# Designing a minibinder for a putative pterin-4-alpha-carbinolamine dehydratase

A phenylalanine sits at the heart of this site, its ring projecting from a strand of the target, a putative pterin-4-alpha-carbinolamine dehydratase from Nostocales. Every structure and binding effect described here is computed, not measured.

Target sequence: MTAHKLNEMEIAQALKSLPGWQVQGGKLSKEYQFRDFATALGWMVKVGVYADTLGHHPEWFNVYNKVVVNLATHDLGNVISNLDVELARKMEESF

Starting 64-residue binder: NEERYVRRIRREYLRRLREEGVSDVEVTVELVRSSGENLAVMIARRRGRVVSVMLVPYSEDDLR

Predicted complex (target, then binder):
């Protein structure tokens, strides 16, 4: 899958199907809350295997049972791309 | 350079941890290079227990 920049209308359309996601600091962002640290880490591993297969990884920060996700595509100039939306969808599917 | 990048992301990680009420931690930073994306892997431990993990993709441009 080849990355391409999404415009504001495409991002707005994608957000309609991504509950709790928003654009923050030019990135596609969401904060996830889990039952405990082990559950949060396990979810990150599952999504991480998919991200590795896709060749596109999130910036994510875990502390205890919380994971803060930021998605952007550096190779396109730190913009939101179709791959960022694909990752966000996988995160939702795996939550 | 690499040392400068590591110092910057460690400082940013510690700041974010403080915002979450996390202090008195030992932080390790490892830069993992691969044929795919490179990842900065950051781990915070308090009294030997892992309490936080942060992963950030980086490029060679970030190391300048």
């Amino acid at each position: 899958m080849t990355a391409h920049k999404l415009n504001e209308m495409e991002i707005a359309q994608a957000l309609k199907s991504l509950p709790g996601w928003q654009v923050q600091g030019g990135k596609l962002s969401k904060e996830y809350q889990f039952r405990d640290f082990a559950t949060a880490l396990g979810w990150m591993v599952k999504v991480g295997v998919y991200a590795d297969t896709l060749g596109h990884h999130p910036e994510w920060f875990n502390v205890y049972n919380k994971v803060v996700v930021n998605l952007a595509t550096h190779d396109l100039g730190n913009v939101i791309s179709n791959l960022d939306v694909e990752l966000a969808r996988k995160m939702e599917e795996s939550f | 350079n690499e040392e400068r990048y590591v110092r910057r992301i460690r400082r940013e990680y510690l700041r974010r941890l403080r915002e979450e009420g996390v202090s008195d931690v030992e932080v390790t930073v490892e830069l993992v290079r691969s044929s795919g994306e490179n990842l900065a892997v950051m781990i915070a431990r308090r009294r030997g227990r892992v309490v936080s993990v942060m992963l950030v993709p980086y490029s060679e441009d970030d190391l300048r």

That residue is target Phe61, and binder Tyr13, Arg16, Leu17 and Glu20 gather around it from the first helix. The binder's third strand pairs with the target backbone at Trp60, Asn62 and Tyr64. Each trial mutates the parent, meaning the best design so far.

## Trial 1

Q: Binder Glu20 touches target Phe61 and Val63 and forms a salt bridge with Lys66, while binder Leu39 and Leu55 meet target His57 and Trp60, respectively. What follows from Glu20 to Pro, Leu39 to Phe and Leu55 to Tyr?

A: The variant ranks far worse, and no reliable bound arrangement emerges. Proline removes the charge and may disrupt the helix, but the three effects cannot be separated.

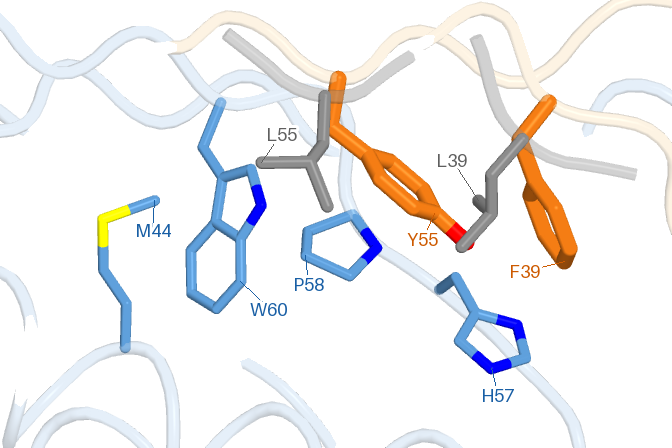
Leu55 to Tyr and Leu39 to Phe near target Met44, His57 and Trp60, with old side chains gray, new ones orange and target residues blue. Here and below, any dashes link polar atoms that lie close in one sampled model; some don't hold up in repeat predictions, and the text doesn't count them.

## Trial 2

Q: Binder Arg64, the last residue, has no lasting target contact. What does Arg64 to Gln do?

A: It ranks about level, so the parent stays. Glutamine finds no steady partner either.

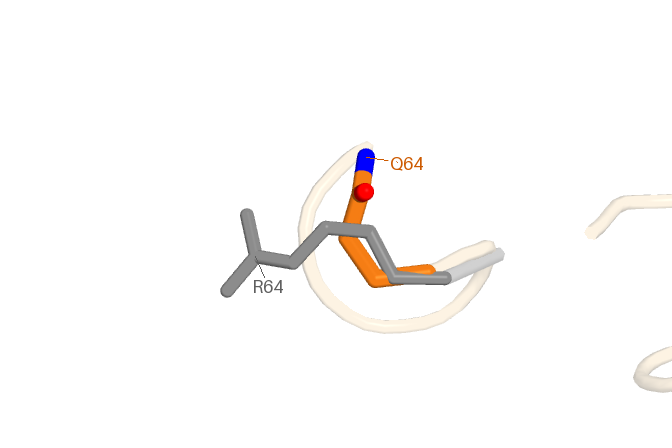
Arg64 to Gln, with no target residue close enough to draw.

## Trial 3

Q: On the third strand, binder Ser52 hydrogen-bonds to the backbone of target Asn62 and touches Val63. How does Ser52 to Leu fare?

A: It scores far below the parent and cannot be placed with confidence. Leucine lacks the bonding hydroxyl and may crowd the paired strands.

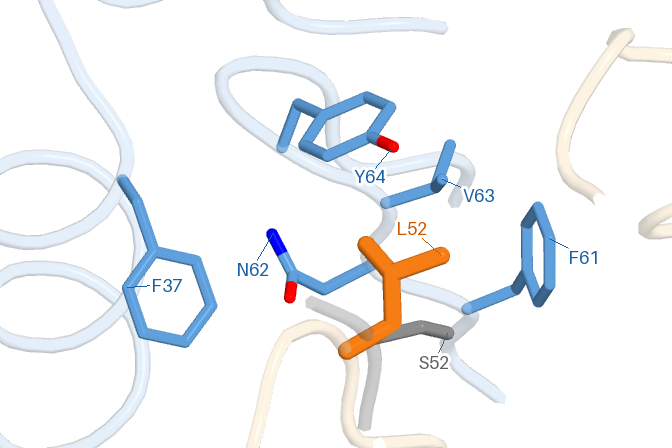
Ser52 to Leu, overlaid on the parent's pose, near target Phe37, Asn62 and Val63.

## Trial 4

Q: Further along that strand, binder Val56 rests against target Glu59. What about Val56 to Lys?

A: This mutation is predicted to stabilize the complex and is carried forward. Lysine keeps the contact and adds a salt bridge, and binder Met54 now reaches Glu59 too. Pairing opposite charges probably helps.

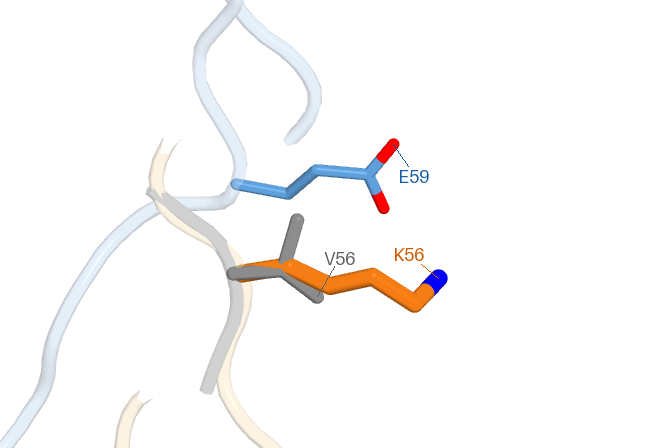
Val56 to Lys beside target Glu59.

## Trial 5

Q: Binder Asp62, in a loop, only grazes target His74. Does Asp62 to Gln matter?

A: The prediction is essentially unchanged, and the parent stays. Glutamine leans on His74, while binder Pro57 loses target His57, perhaps an even trade.

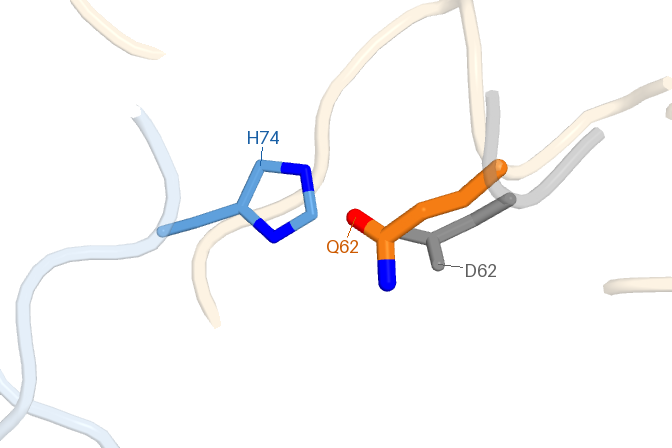
Asp62 to Gln beside target His74.

## Trial 6

Q: Binder Pro57, on the third strand, lies against target His57, Pro58 and Glu59. What happens with Pro57 to Arg?

A: It comes out behind in the prediction. Of those partners arginine keeps only Glu59, adding a hydrogen bond from its own backbone. Binder Ser34 and Ser35 gain bonds to target Asp52, but binder Arg16 loses a salt bridge to Glu59. Proline's compact ring probably fits this patch better.

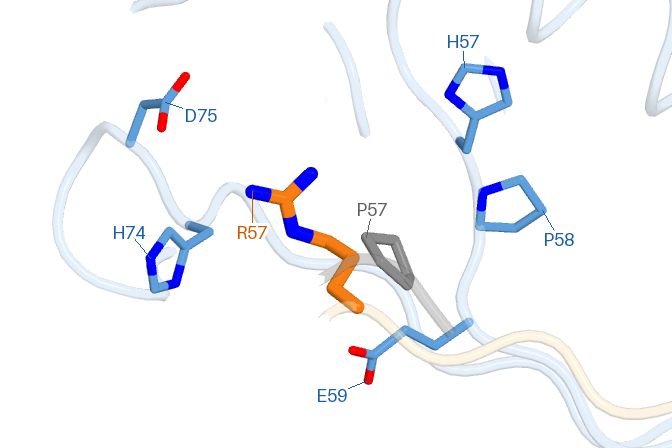
Pro57 to Arg near target His57, Pro58 and Glu59.

## Trial 7

Q: On the second strand, binder Glu37 touches target His56 and hydrogen-bonds to His57, which binder Leu39 also meets. Binder Leu55 pairs with target Trp60. How do Glu37 to Asp, Leu39 to Pro and Leu55 to Phe fare?

A: Together they rank worse. Aspartate keeps the hydrogen bonds but loses His56, proline makes no steady contact, and phenylalanine adds target Met44. Proline may distort the strand, though no mutation is tested alone.

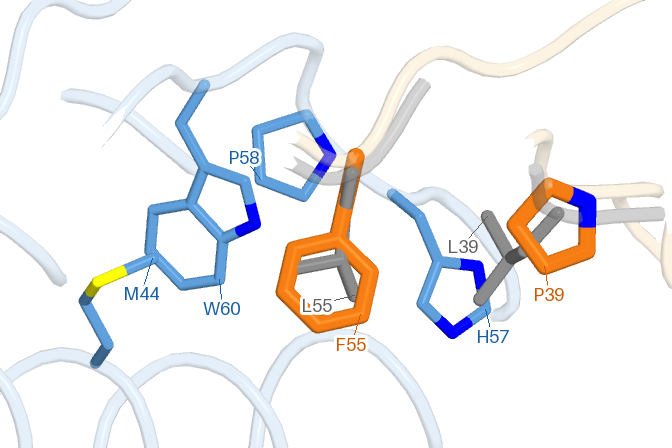
Leu55 to Phe and Leu39 to Pro near target Met44, His57 and Trp60.

## Trial 8

Q: Binder Lys56 forms a salt bridge with target Glu59. What does Lys56 to His do?

A: It is predicted to destabilize the complex. Histidine still touches Glu59, but the bridge disappears, as does the one from binder Arg16. A shorter, mostly neutral side chain likely suits this acid less well.

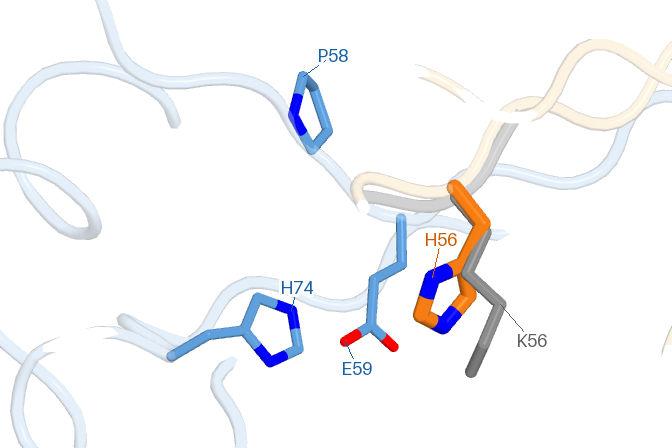
Lys56 to His near target Pro58, Glu59 and His74.

## Trial 9

Q: From the helix, binder Leu17 presses against target Phe61. What about Leu17 to Trp?

A: It falls far behind in the prediction, with no dependable model of the complex. Tryptophan may be too bulky to fit between helix and target.

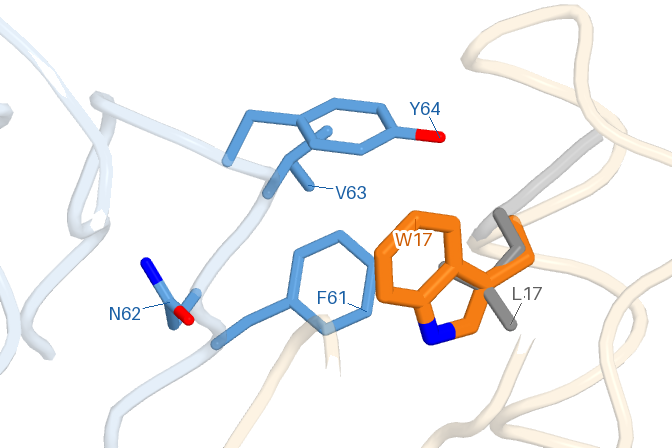
Leu17 to Trp near target Phe61 and Val63.

## Trial 10

Q: In the loop after the helix, binder Val22 touches target Tyr64. How does Val22 to Trp compare?

A: It scores far below the parent. Tryptophan keeps Tyr64 and adds target Val63, so the contacts do not explain the drop.

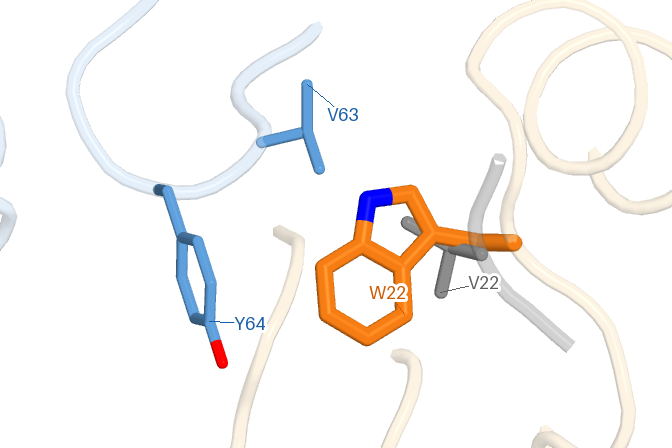
Val22 to Trp beside target Val63 and Tyr64.

## Trial 11

Q: Binder Met54, midway along the third strand, contacts target Glu59 and Phe61. What happens with Met54 to Ser?

A: The variant ranks far better and becomes the parent. Serine trades those contacts for a hydrogen bond to the backbone of target Asn62. Binder Leu17 reaches target Val63, and binder Ser34 and Ser35 bond to target Asp52, although the Arg16 salt bridge goes. A small polar residue may let the binder settle more snugly.

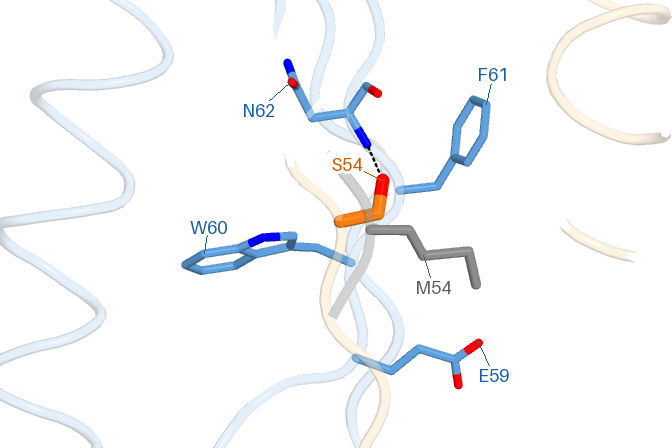
Met54 to Ser near target Glu59, Phe61 and Asn62.

## Trial 12

Q: Across the binder's sheet, Arg33 has no steady target partner, Arg46 brushes target Tyr64, and Leu55 contacts target Pro58 and Trp60. What follows from Arg33 to Glu, Arg46 to Lys and Leu55 to Met?

A: The trio scores above the parent and is carried forward. Methionine keeps leucine's contacts and adds target His57, while the other two positions gain none. Binder Lys56 loses its salt bridge but also escapes the like charge of target Lys27. Methionine's flexible reach may help, but the gain belongs to the set.

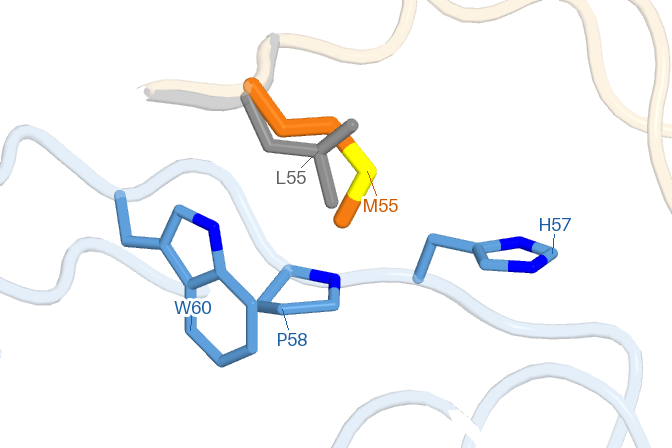
Leu55 to Met near target His57, Pro58 and Trp60.

## Trial 13

Q: Also in the sheet, binder Ser34 hydrogen-bonds to target Asp52, Val50 meets target Phe37, and Met55 spans target His57, Pro58 and Trp60. What about Ser34 to Val, Val50 to Ile and Met55 to Val?

A: They are predicted to destabilize the complex greatly. Val34 trades the Asp52 bond for contact with His57, Ile50 keeps Phe37, and Val55 retains only Trp60. The lost bond and shorter reach may both contribute.

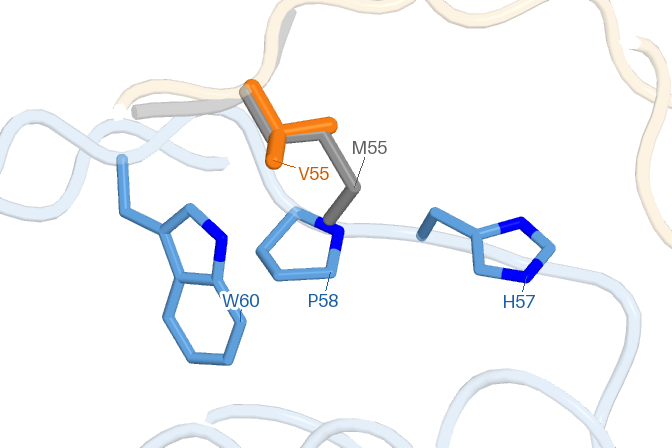
Met55 to Val near target His57, Pro58 and Trp60.

## Trial 14

Q: Binder Asp61, in a loop, makes no persistent target contact. What does Asp61 to Glu do?

A: It roughly ties with the parent and is not kept. Glutamate preserves the charge and likewise stays unengaged.

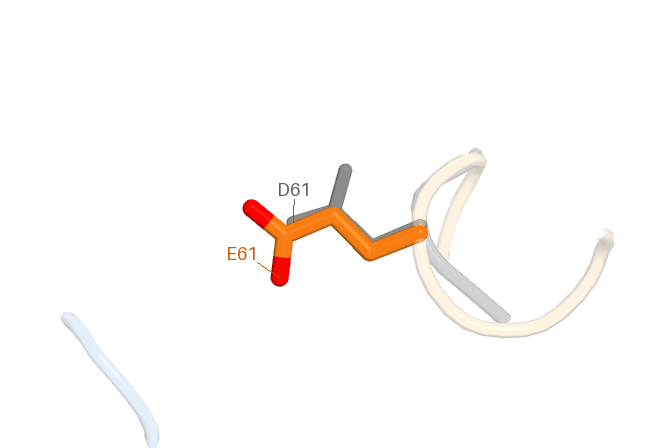
Asp61 to Glu, with no target residue within drawing range.

## Trial 15

Q: Binder Ser35, in a loop, touches target Asp52 and hydrogen-bonds to its backbone. How does Ser35 to Ala fare?

A: It scores about the same, and the parent stays. Alanine keeps the contact without the bond, suggesting that this bond adds little.

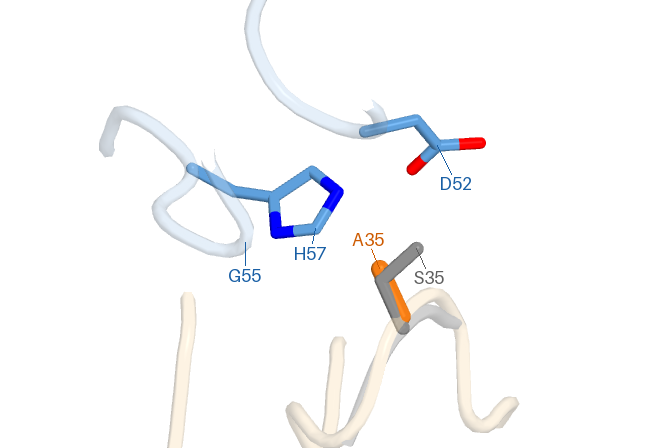
Ser35 to Ala near target Asp52, Gly55 and His57.

## Trial 16

Q: Binder Pro57 still lies against target His57, Pro58 and Glu59. What happens with Pro57 to Asn?

A: It ranks worse. Asparagine leaves all three for target His74, and binder Ser54 shifts its bond from the target backbone at Asn62 to Trp60. As with arginine, losing proline's shape is the likely cost.

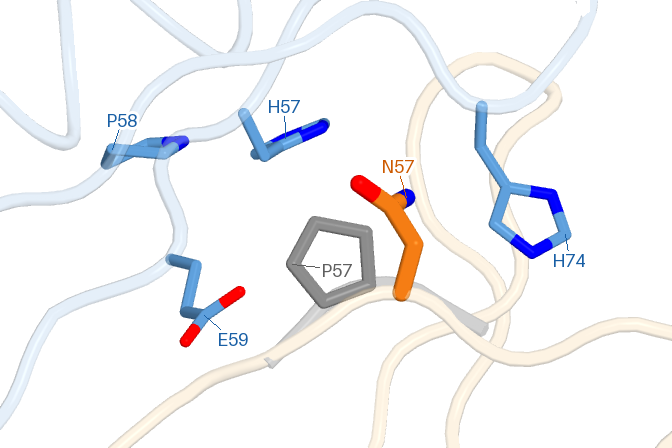
Pro57 to Asn near target His57, Pro58, Glu59 and His74.

## What the target wants

The best design comes from trial 12 and carries Arg33 to Glu, Arg46 to Lys, Met54 to Ser, Leu55 to Met and Val56 to Lys. It ranks far better than the start, with a confidently predicted interface.

Final sequence: NEERYVRRIRREYLRRLREEGVSDVEVTVELVESSGENLAVMIARKRGRVVSVSMKPYSEDDLR

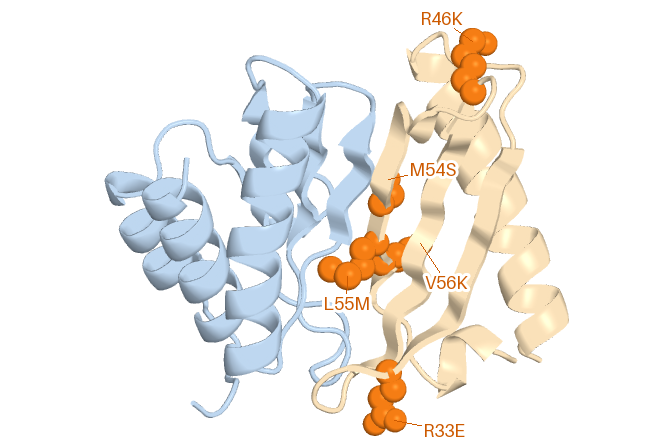
The final complex, with the target pale blue, the binder pale orange and side chains that differ from the start as orange spheres.

The predictions favor a binder strand paired with the target from Trp60 to Tyr64, with small hydroxyl side chains at binder positions 52 and 54 bonding to the backbone of target Asn62. They favor proline at 57 against target His57, Pro58 and Glu59. At 56, lysine beside Glu59 outranks valine and histidine, although its salt bridge is absent from the final model. Flexible methionine appears to suit 55, on evidence from combined mutations only.

Around that strand, the favored design keeps binder Leu17 and its helix on target Phe61, Glu20 paired with target Lys66, Ser34 bonded to target Asp52, and Glu37 bonded to target His57. The predictions argue against tryptophan at binder positions 17 and 22, leucine at 52 and, less certainly, proline at 20 or 39.